User: How can a small helical protein grip a surface where aromatic rings and exposed backbone lie among charged side chains? The target is an archaeal lipoate–protein ligase, possibly a single domain of it.

Target sequence: MKKEVTTKKAGGKLLRVKVDYTGDTINNVVLGGDFFMHPEEKIEELENSLKNTKVADVKKRVYEVVDGVVLYGVDADTIVESVLEAAK

Starting minibinder: SIRKKVISLLEENREKLDKFFQQAIRNGQMENPHDVEIFANGYTDDELEELAKFLKIVLKDLSQ

Here is the predicted structure of the unmutated complex.
Amino acid sequence: MKKEVTTKKAGGKLLRVKVDYTGDTINNVVLGGDFFMHPEEKIEELENSLKNTKVADVKKRVYEVVDGVVLYGVDADTIVESVLEAAK
Amino acid sequence: SIRKKVISLLEENREKLDKFFQQAIRNGQMENPHDVEIFANGYTDDELEELAKFLKIVLKDLSQ
């Protein structure tokens, strides 16, 4: 099942999330939009950490990857909420 | 203006900000990293104030 969610919180930038999922398992995630991360490798690291991941584990995985990451236009909660919404 | 300040910051730090520009290209916000004025036109002044703060943190981190 493939689904795309686009989210923009007040004061934030566009976040686009594409999820490929089967039941309660996320097969793959692609993050896009107008946000930035530093170090920027953390975007790919986050996408990779969510591959073959249970929906119930998404929040833990996102918080672990973005801990200490400098974010522009997005926050960890928005990422989590958007991934979970896309996996519905 | 904050717009001119951000443009100058991006132009003056192109090499250090190579990975930032890669993100902007990946995001579809930039085609050519020499076109920083076009990139900045996609932001409001308030968004540029916050972007300047982000860029200064990045540049401080990269200078260490």
């Amino acid at each position: 099942m493939k689904k795309e969610v686009t989210t923009k919180k007040a004061g934030g930038k566009l976040l686009r999330v594409k999820v490929d999922y089967t039941g309660d398992t996320i097969n793959n995630v692609v993050l896009g939009g107008d946000f930035f991360m530093h170090p920027e490798e953390k975007i790919e690291e986050l996408e990779n950490s969510l591959k073959n991941t249970k929906v119930a584990d998404v929040k833990k995985r996102v918080y672990e990857v973005v801990d200490g990451v400098v974010l522009y236009g997005v926050d960890a909660d928005t990422i989590v909420e958007s991934v979970l919404e896309a996996a519905k | 203006s904050i717009r001119k300040k951000v443009i100058s910051l991006l132009e003056e730090n192109r090499e250090k900000l190579d990975k930032f520009f890669q993100q902007a290209i990946r995001n579809g916000q930039m085609e050519n990293p020499h076109d920083v004025e076009i990139f900045a036109n996609g932001y409001t002044d308030d968004e540029l104030e916050e972007l300047a703060k982000f860029l200064k943190i990045v540049l401080k981190d990269l200078s260490q």

Model: It has to cover the greasy groups while compensating any polar group it strips of water. The binder's first helix lies by the target's Phe36, and its third runs past the target's His38, Val70 and Tyr72. All structures and outcomes here are computed predictions, and none is measured. Each round is compared with the reference, meaning the best design so far.

User: Is glutamate in place of Leu62 predicted to strengthen binding?

Model: No, predicted binding gets weaker. Leu62, on the third helix, rests against the target's His38, whereas glutamate finds no lasting partner. The binder's Leu51 picks up the target's Phe36, but that apparently cannot repay the lost cover on the histidine.

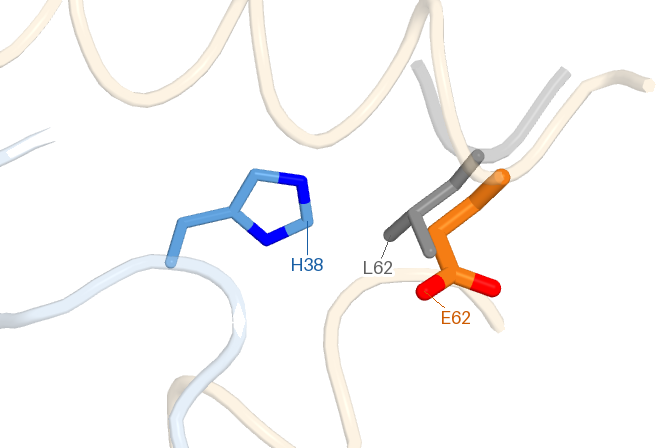
Glutamate in place of Leu62 beside the target's His38, with the old side chain gray, the new one orange and target residues blue. Throughout, dashed lines are the polar contacts of just the one model drawn; the text counts only contacts that most of the models share.

User: With arginine in place of Ala24 and serine in place of Asn27, does the modelled binder hold on as well as before?

Model: No, it is predicted to hold on far less well. In the reference's first helix, Ala24 touches the target's Phe36, and Asn27 hydrogen-bonds to the target backbone at Gly33 and Phe35. The variant cannot be placed reliably, so its contacts are unknown, and neither mutation can be blamed alone.

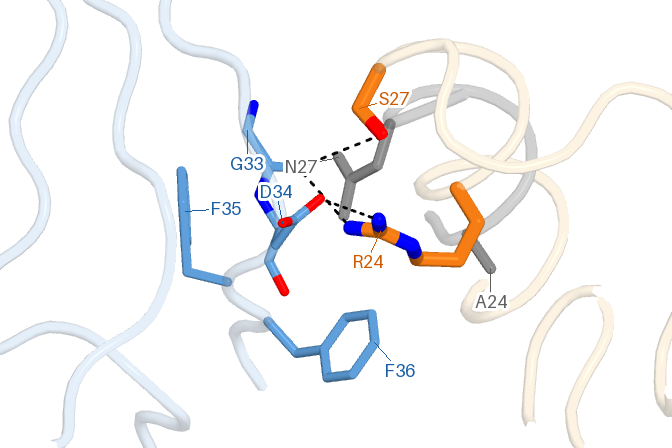
Arginine in place of Ala24 and serine in place of Asn27, with the target's Gly33 through Phe36.

User: Would aspartate in place of Asn27 be preferred over the reference?

Model: No, neither is predicted to bind better. Aspartate stays against the target's Gly33 but gives up the backbone hydrogen bonds, and the binder's Gln29 leaves the target's Phe36. Those bonds seem to add little here.

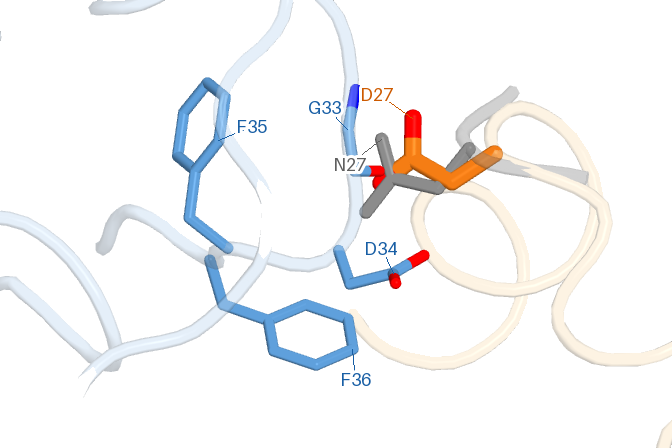
Aspartate in place of Asn27, near the target's Gly33 and Phe35.

User: Would histidine in place of Val58 be a step backward?

Model: Yes, computed binding worsens sharply. This third-helix valine leans on the target's His38. Histidine keeps that contact and adds a hydrogen bond to the target's Glu40, so the contacts don't explain the loss. Perhaps a larger, polar ring is costly to bury here.

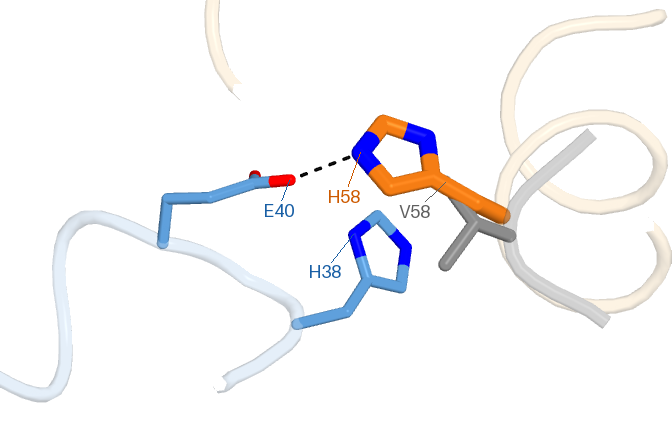
Histidine in place of Val58, with the target's His38 and Glu40.

User: Can a variant with valine in place of Ala40 out-bind the reference in the predictions?

Model: Yes, it is predicted to, and it becomes the reference. Neither residue at this second-helix position keeps contact with the target. Elsewhere, the binder's Arg26 gains a salt bridge to the target's Glu40, while the binder's Lys19, Asn27 and Phe54 lose some packing. Valine may act indirectly, by changing how the helices settle together.

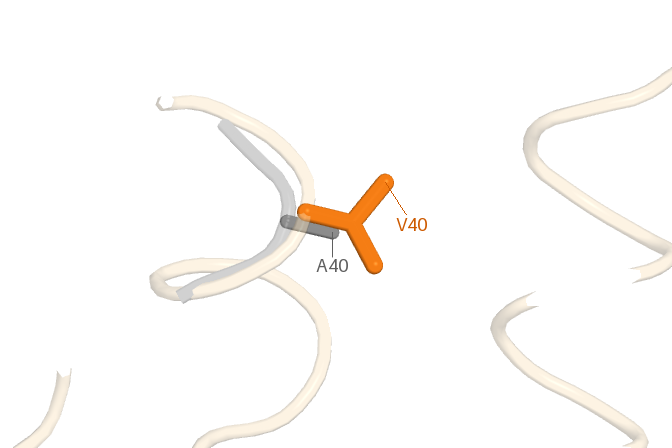
Valine in place of Ala40, with no target residue near enough to show.

User: Do lysine in place of Glu11 and tyrosine in place of Phe54 strengthen predicted binding?

Model: Yes, predicted binding strengthens, and both are carried forward. Position 11, on the first helix, has no steady target contact either way. On the third helix, tyrosine keeps phenylalanine's packing against the target's Phe36, Val70, Leu71 and Tyr72, and adds hydrogen bonds to the target backbone at Met37 and His38. Its hydroxyl is a plausible cause, though the mutations are not tested separately.

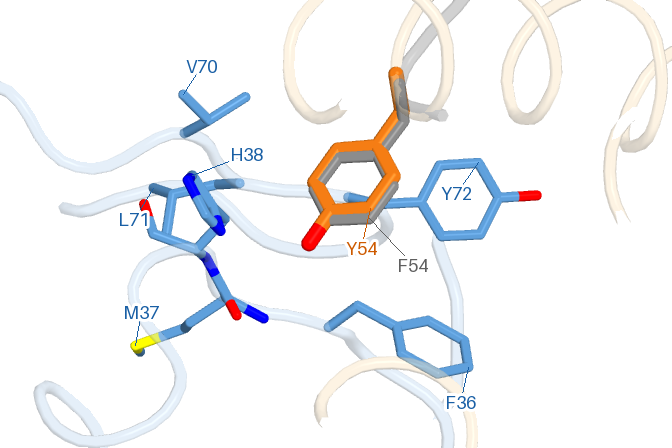
Tyrosine in place of Phe54, among the target's Phe36 through His38 and Val70 through Tyr72.

User: With tryptophan in place of Asp61, is the binder expected to hold on as well?

Model: No, its modelled hold is weaker. Asp61, late in the third helix, both touches and hydrogen-bonds to the target's His38. Tryptophan only grazes that histidine and the target's Val70. Losing a matched polar partner probably outweighs the new contacts made by the binder's Lys19 and Glu50.

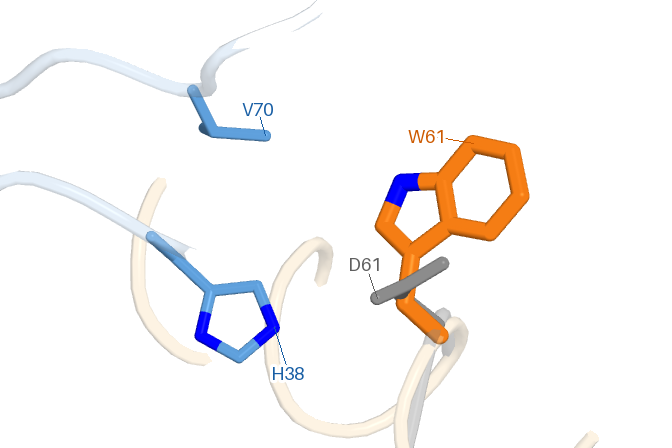
Tryptophan in place of Asp61, beside the target's His38 and Val70.

User: Would histidine in place of Arg26 be preferred for engaging the target?

Model: No, the reference is predicted to bind far better. Despite its earlier salt bridge, this first-helix arginine has no steady target partner in the current reference. Histidine reaches the target's Ile43, and the binder's Lys19 and Gln23 also gain contacts, which leaves the large loss unexplained.

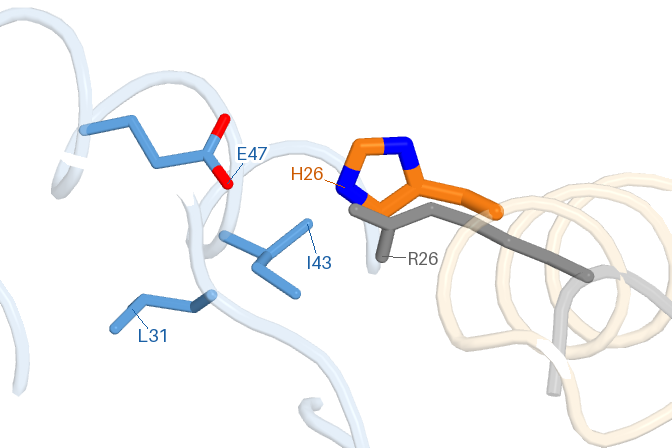
Histidine in place of Arg26, with the target's Leu31, Ile43 and Glu47.

User: Would isoleucine in place of Glu50, with valine in place of Ile57, set the binder back?

Model: Yes, predicted binding worsens. Both lie on the third helix. Isoleucine settles against the target's Tyr72, which glutamate only brushes, and position 57 still meets the target's Val70. The contacts offer no clear cause, and either the lost charge or the shorter side chain could matter.

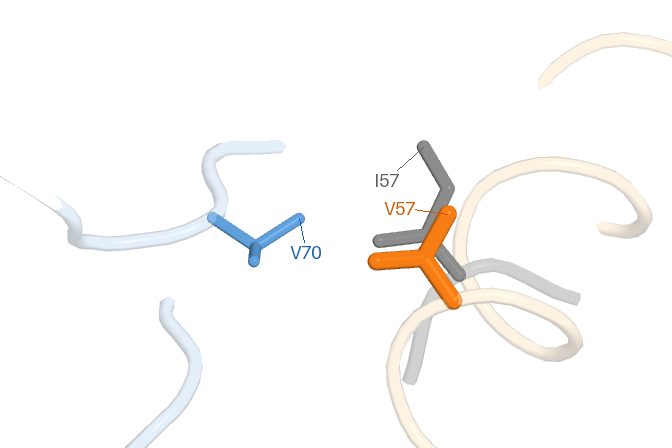
Valine in place of Ile57, next to the target's Val70.

User: Can glutamate in place of Tyr54 beat the reference?

Model: No, its computed binding falls far short. Of tyrosine's target partners, glutamate keeps only Val70, losing Phe36, Leu71, Tyr72 and the backbone hydrogen bonds. The binder's Val58 also reaches Val70, but a flexible, charged chain seems a poor substitute for a ring in this largely nonpolar spot.

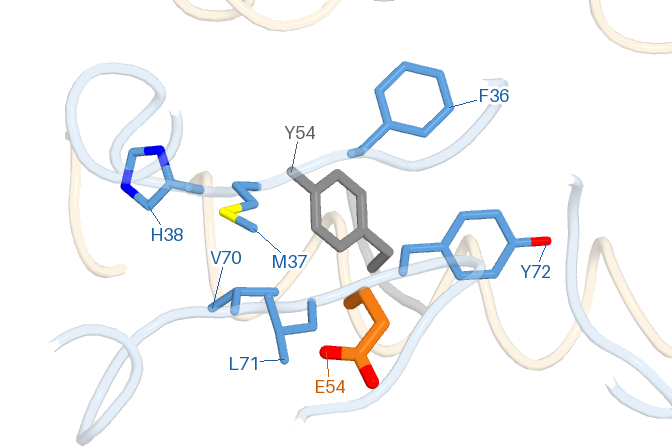
Glutamate in place of Tyr54, among the target's Phe36 through His38 and Val70 through Tyr72.

User: Does glutamate in place of Phe20 make modelled binding stronger?

Model: No, modelled binding gets much weaker. Either residue meets the target's Phe36 from the first helix, but a carboxylate is probably costly to shield from water against that ring. Although some contacts appear elsewhere, the target's His38 also loses its hydrogen bond with the binder's Tyr54 and its packing with the binder's Asp61.

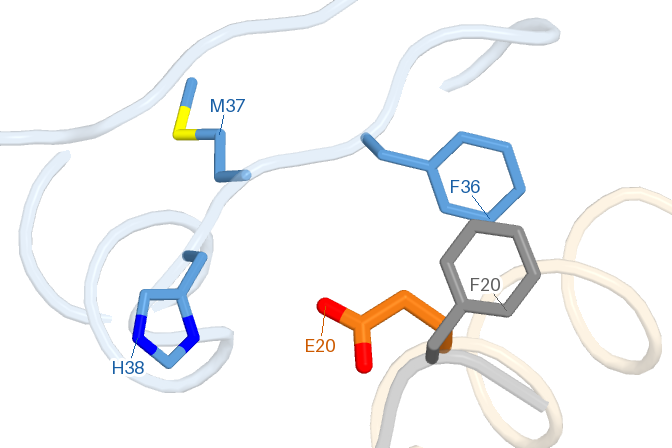
Glutamate in place of Phe20, with the target's Phe36, Met37 and His38.

User: With phenylalanine in place of Tyr43, is the predicted hold as good as before?

Model: Yes, it is predicted to hold about as well, so the reference stays. Both rings reach from a binder loop to the target's Tyr72, suggesting that this hydroxyl is dispensable. Added contacts from the binder's Lys19 and Glu50 bring no evident benefit.

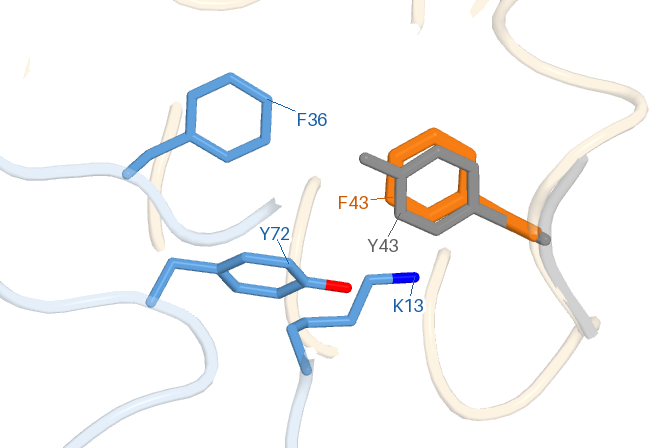
Phenylalanine in place of Tyr43, near the target's Lys13, Phe36 and Tyr72.

User: Would leucine in place of Gln29 be favored over the reference?

Model: No, the reference is expected to bind better. This loop glutamine only skims the target's Asp34 and Phe36, while leucine sits against both, and the binder's Asn27 and Tyr54 gain contacts. None of that explains the decline, though a greasy group may be a poor neighbor for the charged aspartate.

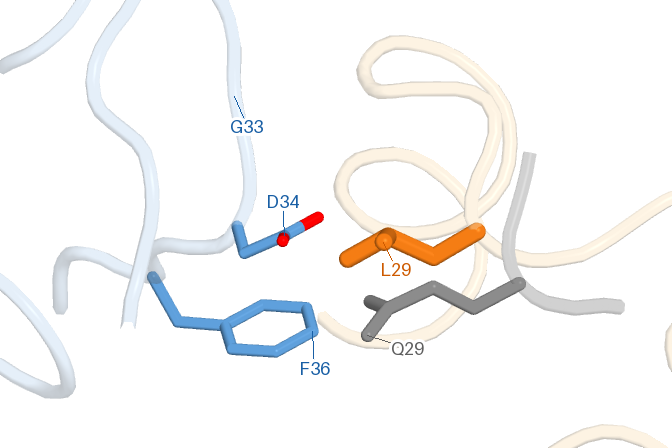
Leucine in place of Gln29, beside the target's Gly33, Asp34 and Phe36.

User: Would tryptophan in place of Ala24, plus phenylalanine in place of Ile57, be a step backward?

Model: Yes, binding worsens in the prediction. Position 24 still touches the target's Phe36, and position 57 the target's Val70. Other first-helix residues gain contacts, but the big rings find no new partners. Crowding at either site is a possible cause.

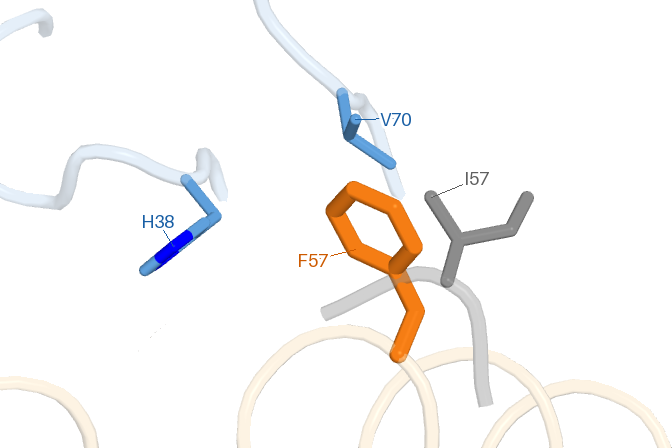
Phenylalanine in place of Ile57, with the target's His38 and Val70.

User: Can a variant with tryptophan in place of Gln23 be expected to out-bind the reference?

Model: Yes, by prediction it can, and it becomes the reference. From the first helix, glutamine touches the target's Phe36 and Glu40 and hydrogen-bonds to its Met37 backbone. Tryptophan spreads over the target's Gly32, Phe35, Phe36 and Ile43, bonding to the Phe35 backbone instead. Indole probably suits this patch because it offers a broad face while retaining a hydrogen-bond donor. The binder's Asn27 also moves its bond from the target's Phe35 to Gly33, and the binder's Lys19 meets the target's Glu40 and Glu41.

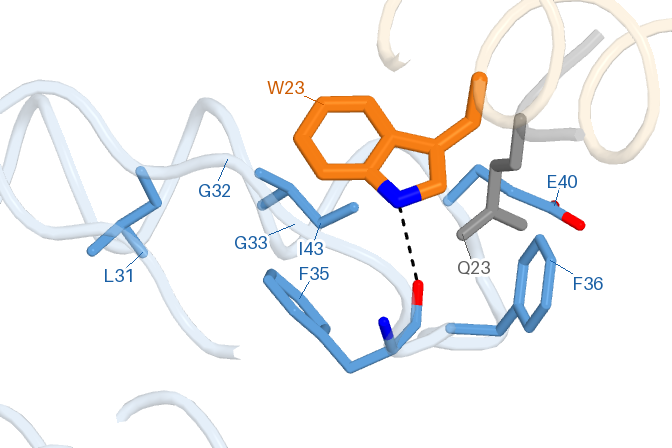
Tryptophan in place of Gln23, with target residues including Gly32, Phe35, Phe36 and Ile43.

User: Do isoleucine in place of Ala24 and tyrosine in place of Gln29 strengthen computed binding?

Model: No, computed binding weakens. Isoleucine keeps alanine's contact with the target's Phe36, and tyrosine adds the target's Gly33 to glutamine's contact with Asp34. Meanwhile, the binder's Glu47 loses packing against the target's Lys13. The extra bulk may fit poorly, but which mutation matters is unresolved.

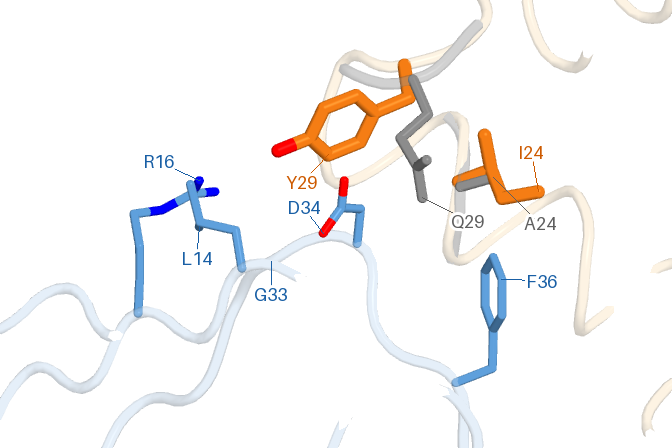
Isoleucine in place of Ala24 and tyrosine in place of Gln29, near the target's Gly33, Asp34 and Phe36.

User: With leucine in place of Phe39, does the modelled binder keep its grip?

Model: Yes, the predicted grip is about the same, and the reference is unchanged. Phenylalanine reaches from the second helix to the target's Phe36, while leucine makes no lasting target contact. Other binder residues around that ring presumably cover it well enough.

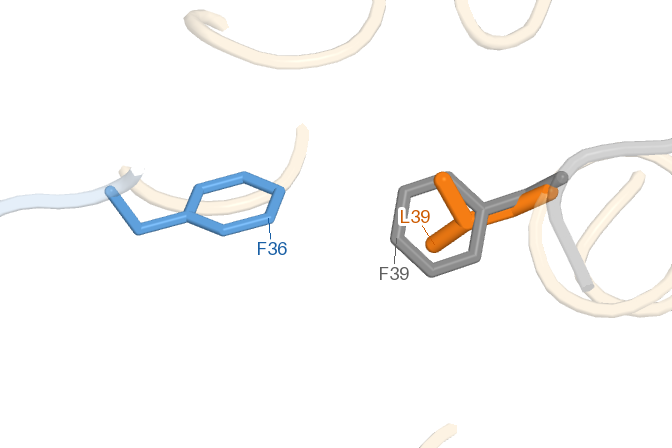
Leucine in place of Phe39, with the target's Phe36.

User: Would valine in place of Tyr54, together with serine in place of Asp61, be preferred?

Model: No, the reference has far better predicted binding. Valine touches only the target's Val70 and Tyr72 and lacks tyrosine's backbone bonds. Serine keeps aspartate's hydrogen bond to the target's His38 but not its packing. The binder shifts, so that its Trp23 and Asn27 find new contacts and its Lys19 leaves the target's Glu40 and Glu41. Losing the ring is a likely cause, given the glutamate result at position 54, but serine may contribute.

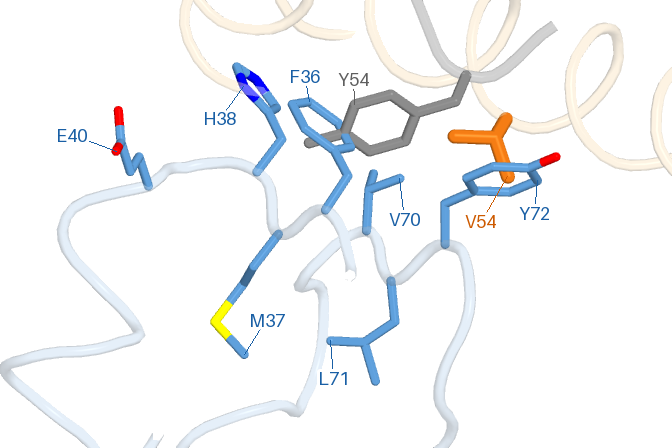
Valine in place of Tyr54, with target residues including Phe36, His38, Val70 and Tyr72.

User: Which design comes out best overall?

Model: The one with lysine in place of Glu11, tryptophan in place of Gln23, valine in place of Ala40 and tyrosine in place of Phe54. It is predicted to bind far better than the starting design, with a confidently modelled interface.

Final sequence: SIRKKVISLLKENREKLDKFFQWAIRNGQMENPHDVEIFVNGYTDDELEELAKYLKIVLKDLSQ

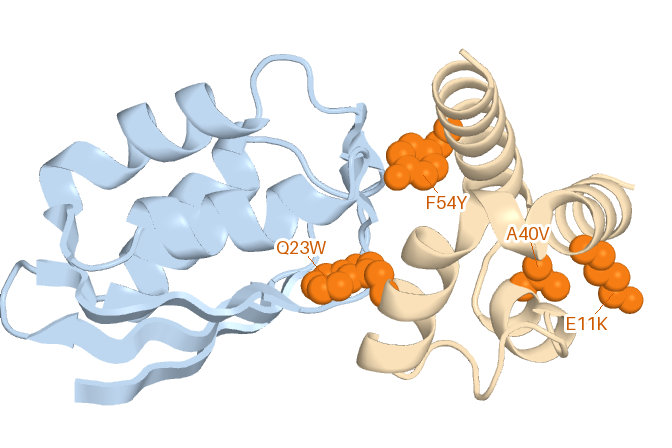
The final complex, with the target pale blue, the binder pale orange and side chains that differ from the start as orange spheres.

User: What does this target want from a binder?

Model: The predictions favor aromatic side chains that both cover nonpolar surface and hydrogen-bond to the target backbone, as the binder's Trp23 and Tyr54 do. They also favor phenylalanine at binder position 20, against the target's Phe36. Around the target's His38, they prefer the binder's aliphatic Val58 and Leu62, with Asp61 as a polar partner. At the edges, the final model pairs the binder's Lys19 with the target's Glu41, and the binder's Glu47 with the target's Lys13, though neither bridge is tested directly.

Within the binder, valine is favored at position 40 despite making no steady target contact, and positions 27, 39 and 43 tolerate conservative changes. The predictions argue against glutamate at 20, 54 or 62, histidine at 26 or 58, leucine at 29 and tryptophan at 61. Enlarging Ala24 also looks unfavorable, although that evidence comes only from paired mutations. Added contact alone is a poor guide, since several variants touch more of the target and are still predicted to bind worse.